The target is an OB-fold protein from Eggerthella.

Target sequence: MVYHAWKYDDPSLSYNSYTVADLLNELEGNAMRAKDAHKNELVQLKGYIAGFDASGSYVTVGTSDRWSFDDVRCDIETDEQKAILSDHSVGDYICLQGKITMVGELLGYSMDIHRIL

Starting nanobody, numbered sequentially along the chain: QVQLQESGGGLVQAGGSLRLSCAASGNNISTYAVGWYRQAPGKEREFVAGINSGGSTRYADSVKGRFTISRDNAKNTVYLQMNSLKPEDTAVYYCAVEQRSPYRKGEIDEYWGQGTQVTVSS

Here is the predicted structure of the unmutated complex.
Amino acid sequence: MVYHAWKYDDPSLSYNSYTVADLLNELEGNAMRAKDAHKNELVQLKGYIAGFDASGSYVTVGTSDRWSFDDVRCDIETDEQKAILSDHSVGDYICLQGKITMVGELLGYSMDIHRIL
Amino acid sequence: QVQLQESGGGLVQAGGSLRLSCAASGNNISTYAVGWYRQAPGKEREFVAGINSGGSTRYADSVKGRFTISRDNAKNTVYLQMNSLKPEDTAVYYCAVEQRSPYRKGEIDEYWGQGTQVTVSS
Repeated sequence: MVYHAWKYDDPSLSYNSYTVADLLNELEGNAMRAKDAHKNELVQLKGYIAGFDASGSYVTVGTSDRWSFDDVRCDIETDEQKAILSDHSVGDYICLQGKITMVGELLGYSMDIHRIL
Repeated sequence: QVQLQESGGGLVQAGGSLRLSCAASGNNISTYAVGWYRQAPGKEREFVAGINSGGSTRYADSVKGRFTISRDNAKNTVYLQMNSLKPEDTAVYYCAVEQRSPYRKGEIDEYWGQGTQVTVSS
């Protein structure tokens, strides 16, 4: 468990790139297949900040549409990530790398943030 | 440990309306996302409508503009208002709830009701 934090800086790790729209389209197409393809996947996620959790535990990242049902929940893992995200606002375009931890038919995607680019 | 009980199904003429209820017991579902699904004989179960804990909604294209999902957290109940019903809406309707597991990161707690029959005659 502790050694997973150390692996975040491993330059051999490969992150597959997606927009939020890509991931939502796959979920709407077939939720079982989306879960099989993406749960535990290392991803580079591109999208727009939709909201900030008041307790500082996560941010939500969506499409450019302001009324998204299935924003991606991106869990904040370090004080450094929190500090970076504190300088952002809703609507900002953001690119981050991490691991998808959950795919739910109603809940959408969740991920752990490894780094913000 | 959530039990879900659907009600409000029945026989209705085309063009009519029904209101389905999904009453939860065993735990409060205010933090759950809730979905309505339907299954016609010989067909796969399909998504109809969803509402998240924040109140945002999503609908299948086939019901958009005719069906409305809502929740009453004080009554621990979710509703599906079904207007302008068509024979194609005939199915068993199920409610289901999902939340992020509070005990296991990355896991989903999911519970399903038993279903209620909706029959739309022409």

All structures and effects on binding described here come from computation, and none has been measured.

## Step 1: N52D and S56M

Making N52D and S56M in the binder's CDR2 is predicted to impair binding. Both positions still pack against target F69, but binder R58 loses its hydrogen bond to the target's E105 backbone, and F47 and I108 lose contact with target L106 and L107. New contacts with E105 apparently do not compensate, and the starting design remains the incumbent.

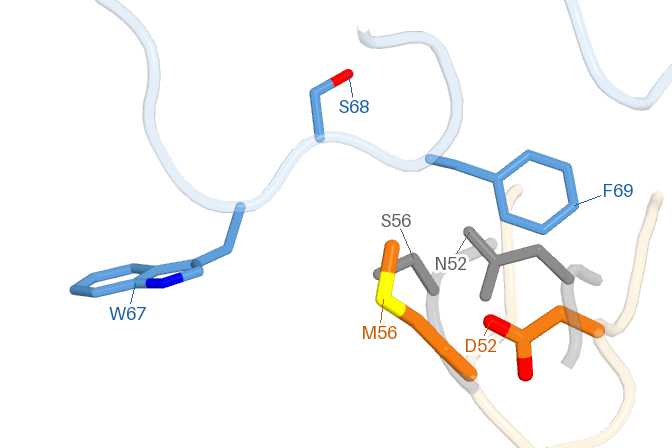
N52D and S56M near target W67, S68 and F69, with old side chains gray, new ones orange and target residues blue. These views use one predicted model apiece and draw its polar contacts as dashes; the text counts only contacts that most of the models share.

## Step 2: R100L

With R100L in CDR3, predicted affinity falls. The arginine packs against target R73 and M102 and hydrogen-bonds to S110, whereas leucine keeps only M102. Its reach and polar tip seem worth more than relief from the like charge of R73, even though salt bridges form elsewhere.

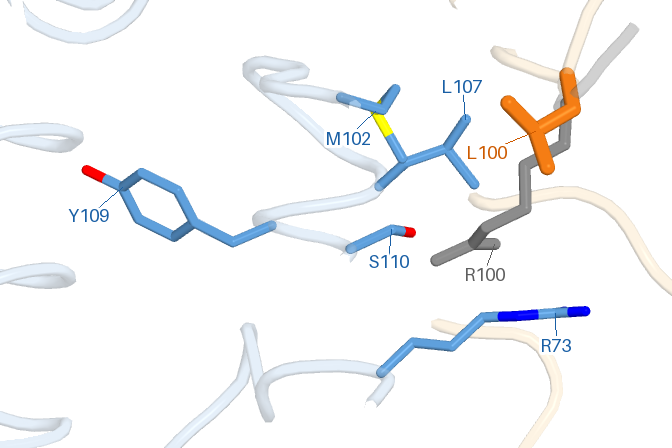
R100L beside target R73, M102 and S110.

## Step 3: T57V and R58I

The CDR2 pair T57V and R58I is predicted to impair binding severely, leaving no reliable pose. Binder T57 only grazes target F69, while R58 packs on it, forms a salt bridge with D70 and hydrogen-bonds to the E105 backbone. Isoleucine cannot make these polar contacts, so R58I is the likelier cause.

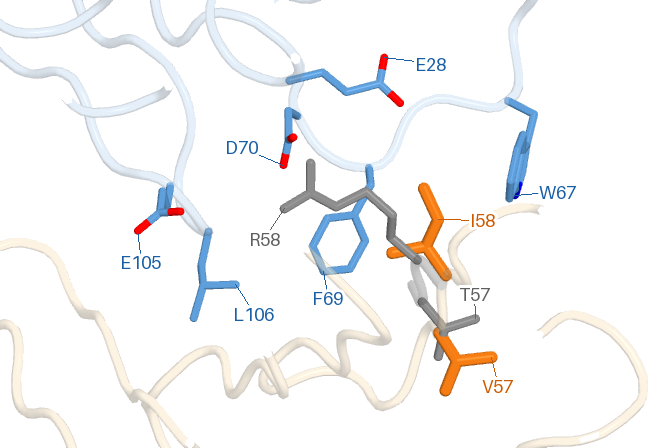
T57V and R58I near target F69, D70 and E105.

## Step 4: G50Q and R58Y

Predicted affinity falls sharply with G50Q and R58Y, and the model cannot place the binder with confidence. Tyrosine offers no positive charge to target D70. Glutamine also adds bulk where binder G50 lies at the edge of target F69, so either CDR2 replacement could be responsible.

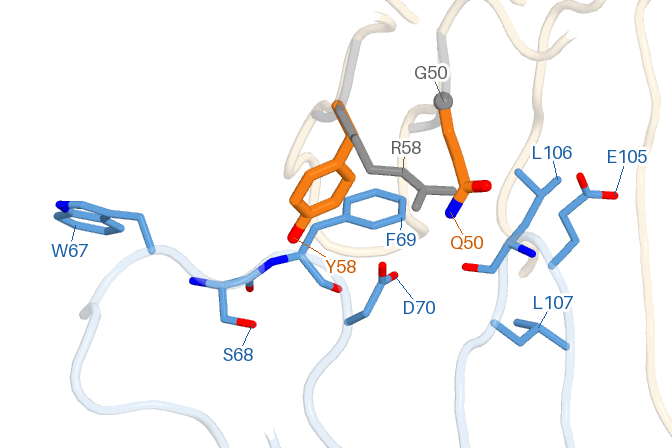
G50Q and R58Y laid onto the incumbent's pose, near target F69, D70 and E105.

## Step 5: E107T

E107T in CDR3 leaves predicted affinity essentially unchanged. Neither glutamate nor threonine holds a steady contact with the target in this design, and the replacement is not carried forward.

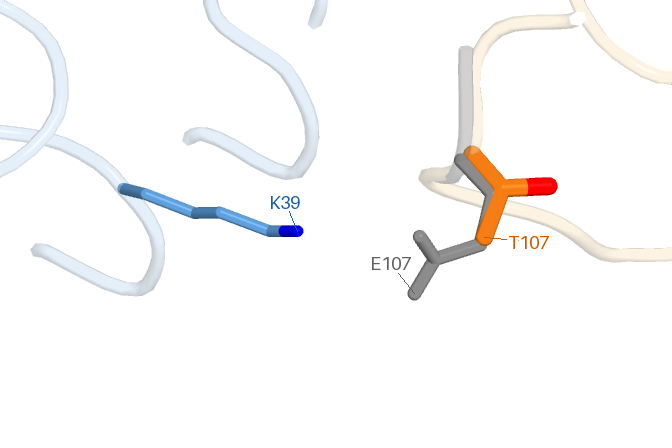
E107T near target K39.

## Step 6: G35A, S56Q and R100L

Together, G35A, S56Q and R100L are predicted to impair binding heavily, and no dependable pose emerges. In the incumbent, G35 of CDR1 brushes target L106 and S56 packs on target F69. R100L alone costs less, so the other replacements probably add to the damage, perhaps by crowding L106.

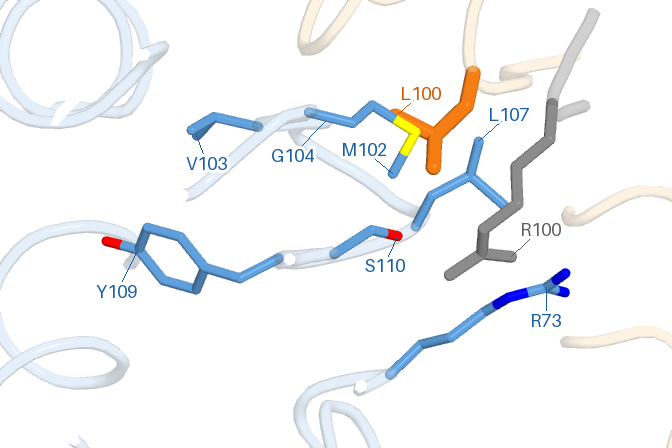
R100L laid onto the incumbent's pose, near target R73, M102 and S110.

## Step 7: R58N and E107I

R58N with E107I brings a steep fall in predicted affinity and an uncertain pose. Binder position 107 has already tolerated threonine, which points suspicion at position 58. Asparagine is polar but short and neutral, and cannot reproduce the salt bridge to target D70.

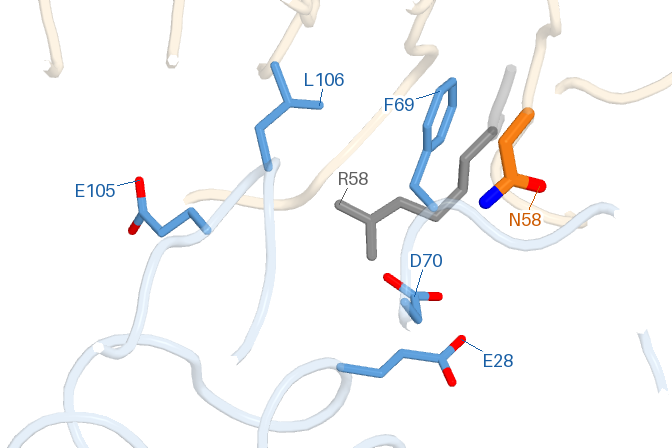
R58N near target E28, F69 and D70.

## Step 8: I51V and N52Y

Introducing I51V and N52Y into CDR2 is predicted to impair binding greatly, with no convincing pose. Binder I51 hardly meets target F69, but N52 rests against it. A tyrosine ring may be too large for that space, although the valine could also disturb the loop's support.

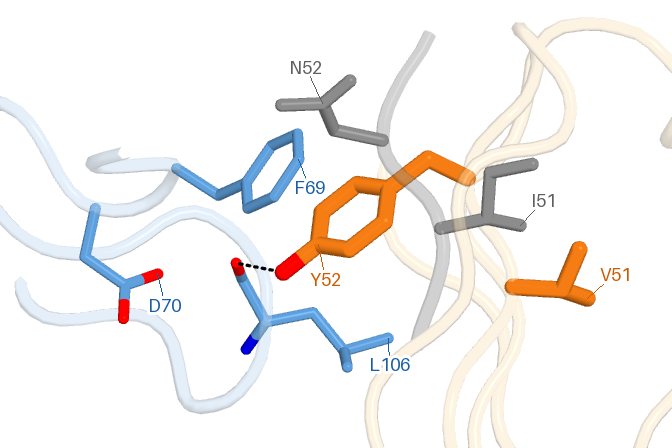
I51V and N52Y near target F69, D70 and L106.

## Step 9: G54D, R58K and G106Y

The combination of G54D, R58K and G106Y is predicted to improve binding and becomes the incumbent. Binder K58 keeps the F69 packing and D70 salt bridge, giving up the bond to the target's E105 backbone but gaining a salt bridge to E28 in a target helix. Positive charge appears to suit this acidic patch.

In CDR3, the glycine's backbone hydrogen bond to target K39 gives way to a tyrosine that packs on strand residues T101 and D112 and hydrogen-bonds to D112. Binder D54 merely skims target S68, while F47 and I108 lose their leucine contacts. The gain cannot be assigned to any single replacement.

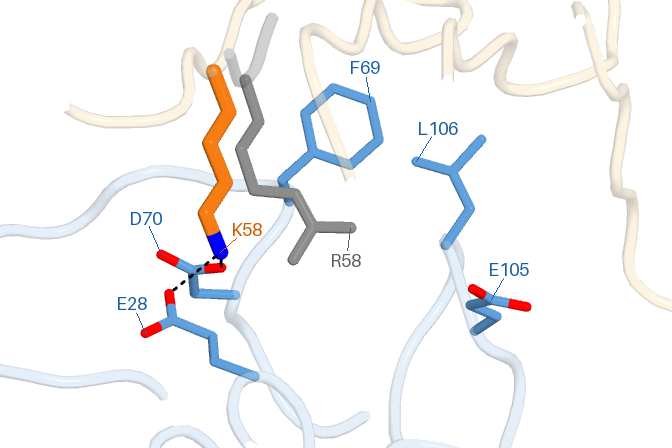
R58K among target E28, F69 and D70.

## Step 10: Y106R

Predicted affinity falls when the binder takes Y106R, so tyrosine stays. Arginine still packs on target T101 and forms a salt bridge with D112, but loses the tyrosine's packing against D112. A flat ring with a hydroxyl seems to fit this surface better than a flexible, charged chain.

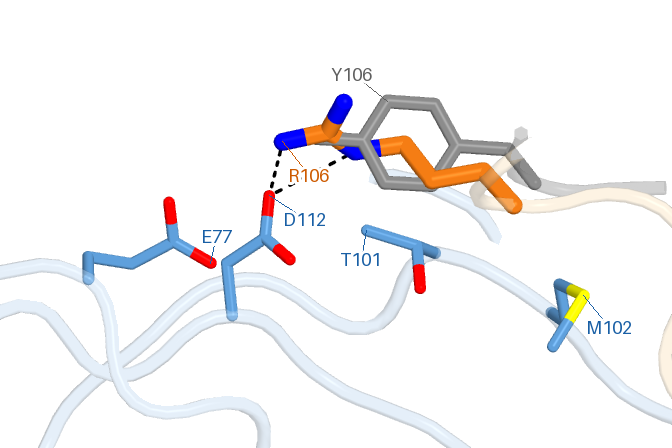
Y106R beside target T101 and D112.

## Step 11: V34R

V34R in CDR1 is predicted to improve binding and is carried forward. Valine and arginine alike make only glancing contact with target L106, so direct contacts do not explain the result. The effect may be indirect: framework residues Y37 and F47 now pack on L106, and binder N52 hydrogen-bonds to the target's F69 backbone.

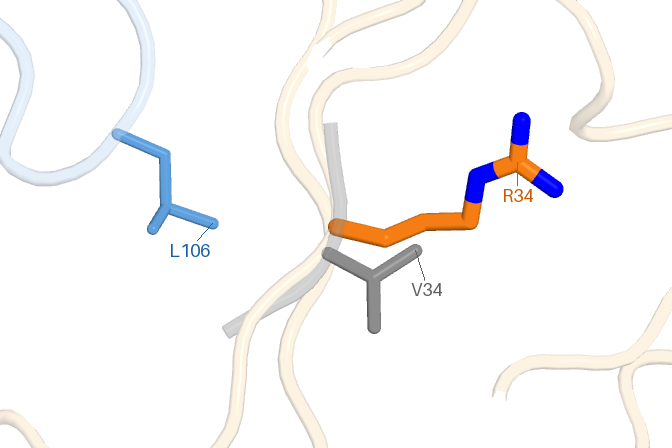
V34R near target L106.

## Step 12: E98K

With E98K in CDR3, predicted affinity plunges and the pose becomes unreliable. The glutamate packs along target G104, L106 and L107 and hydrogen-bonds to the backbone of E105, L106 and L107. A carboxylate can accept bonds from backbone NH groups and lysine cannot, which probably explains the loss.

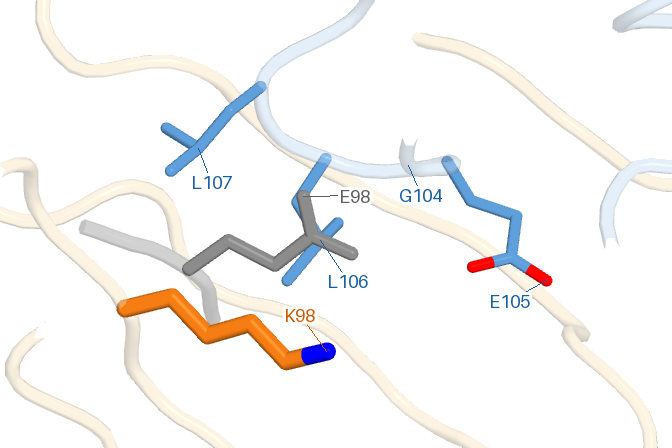
E98K against the target loop from G104 to L107.

## Step 13: G35S, Y106W and E107Q

G35S, Y106W and E107Q are jointly predicted to impair binding drastically, leaving no credible pose. Tryptophan lacks the hydroxyl that tyrosine can offer target D112, and glutamine removes a salt bridge that binder E107 makes with target K39 in this incumbent. Serine adds bulk near target L106, and the effects cannot be separated.

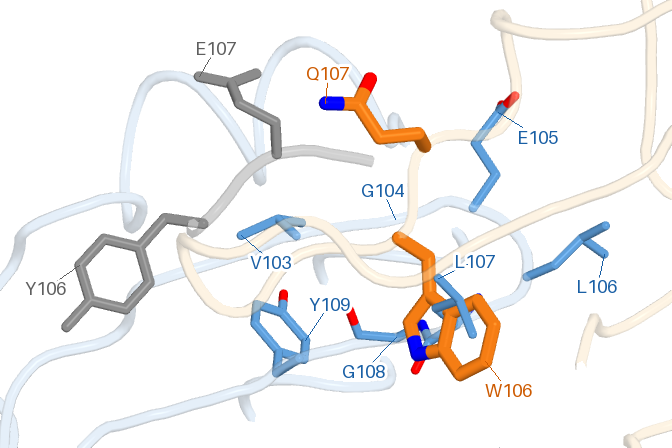
Y106W and E107Q laid onto the incumbent's pose, with target V103 through Y109.

## Step 14: I108F

I108F in CDR3 sends predicted affinity sharply down, and the binder has no well-defined placement. In the incumbent, isoleucine packs against target M102 and L107. Phenylalanine is also hydrophobic, so its larger, rigid shape is the likely problem.

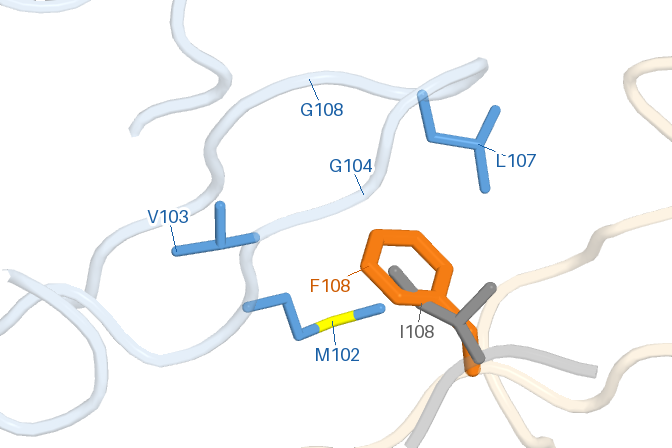
I108F beside target M102 and L107.

## Step 15: N52G and A96V

Pairing N52G with A96V is predicted to impair binding. Glycine gives up the asparagine's packing and backbone hydrogen bond with target F69. Valine in CDR3 packs more fully on target L106, but binder Y37 trades L106 for hydrogen bonds to E105, and R100 and Y106 lose contacts with target L107 and K39. These losses seem to outweigh the gains.

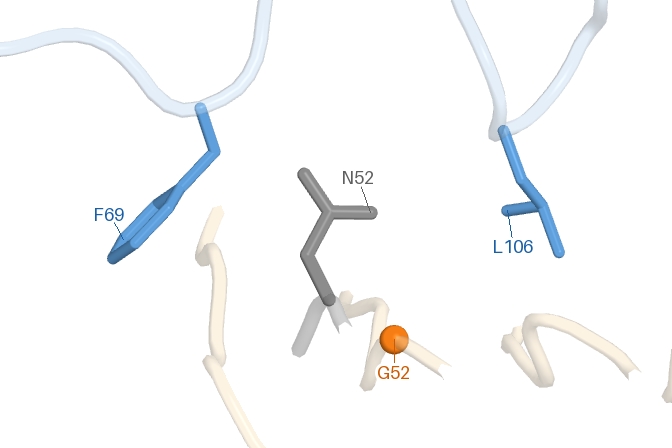
N52G with target F69 and L106.

## Step 16: E98M, Y106F and I108L

Predicted affinity falls a long way with E98M, Y106F and I108L, and no trustworthy pose remains. Methionine cannot replace the glutamate's hydrogen bonds to the target backbone, phenylalanine has no hydroxyl for target D112, and leucine changes the shape presented to M102 and L107. Step 12 suggests that losing E98 could be enough.

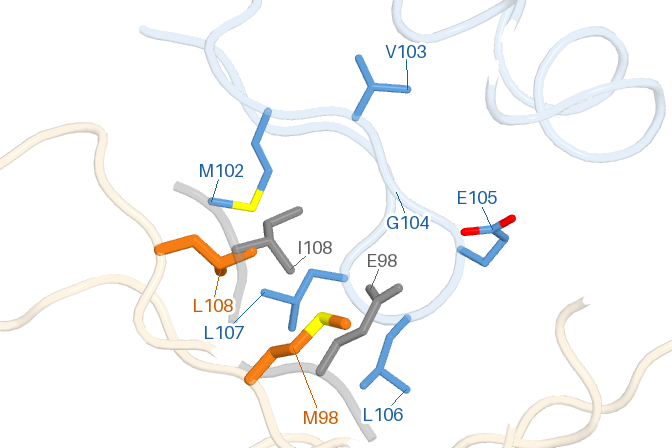
E98M and I108L near target M102 through L107.

## Step 17: I51T and R100G

I51T with R100G is predicted to impair binding badly, leaving the pose unresolved. Glycine removes the side chain that packs on target R73, M102 and L107 and bonds to S110. The loss exceeds that with leucine in step 2, although threonine, at a position only bordering target F69, may contribute.

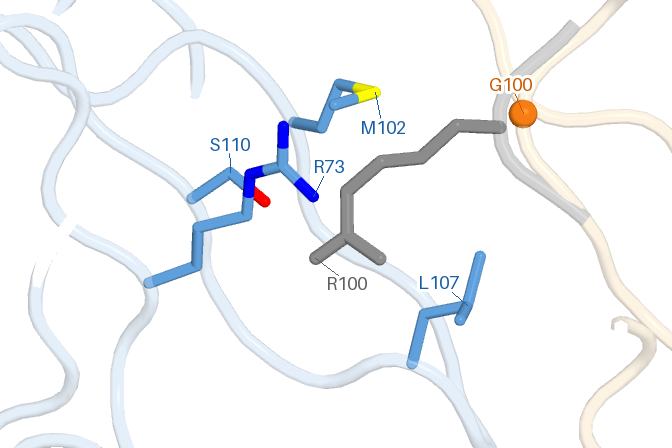
R100G laid onto the incumbent's pose, near target R73, M102, L107 and S110.

## Step 18: G35Y and E98K

Combining G35Y and E98K causes a large drop in predicted affinity, with no secure pose. E98K does this alone, presumably by releasing the target's E105 to L107 backbone, so the result says little about tyrosine beside target L106.

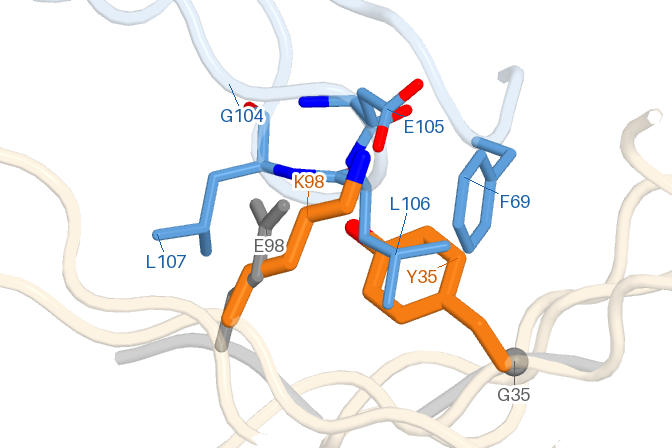
G35Y and E98K laid onto the incumbent's pose, near target F69 and G104 through L107.

## Step 19: D54G and S56I

Predicted affinity rises with D54G and S56I, and both are kept. Binder position 54 has no steady target contact before or after its return to glycine. Isoleucine packs against target S68 and F69, which serine only brushes in the incumbent, although binder N52 loses its backbone hydrogen bond to F69. The added nonpolar contact is a plausible cause, but is not tested alone.

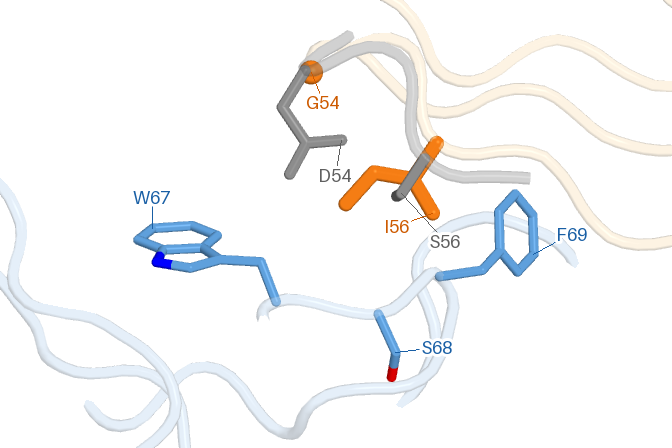
D54G and S56I near target W67, S68 and F69.

## What the predictions favor

The best design comes from step 19 and carries V34R, S56I, R58K and G106Y. Its modelled interface is confident, and it is predicted to bind far better than the start.

Final sequence: QVQLQESGGGLVQAGGSLRLSCAASGNNISTYARGWYRQAPGKEREFVAGINSGGITKYADSVKGRFTISRDNAKNTVYLQMNSLKPEDTAVYYCAVEQRSPYRKYEIDEYWGQGTQVTVSS

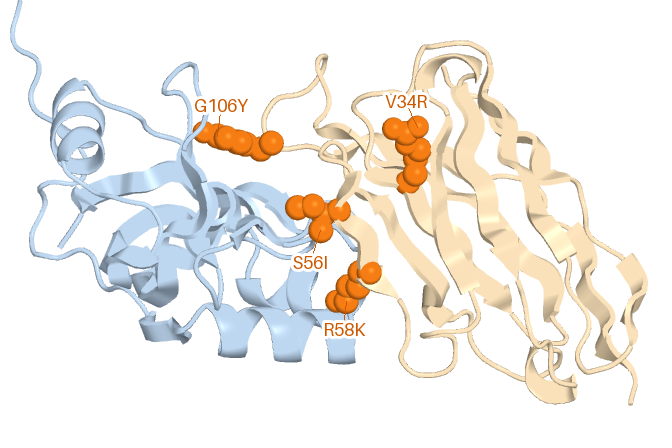
The final complex, with the target pale blue, the binder pale orange and side chains that differ from the start as orange spheres.

At the target's G104 to L107 loop, the predictions favor a glutamate at binder position 98 to hold the backbone, with A33, Y37 and F47 packing around L106. Framework R45 pairs with target E105. Near target M102, they favor the long, polar R100 and the compact, branched I108. Binder Y106 suits target T101 and D112, while E107 pairs with K39.

Around target F69, the preferred arrangement is asparagine at binder position 52, isoleucine at 56 and a positive residue at 58, where lysine reaches both E28 and D70. R34 helps in the model without a clear direct role, so it may not transfer to other designs.

The predictions argue against lysine at 98, leucine at 100, arginine at 106 and phenylalanine at 108, each tested alone. Neutral residues at 58 and replacements of G35 also fare poorly, though only in combinations, which makes those warnings less certain.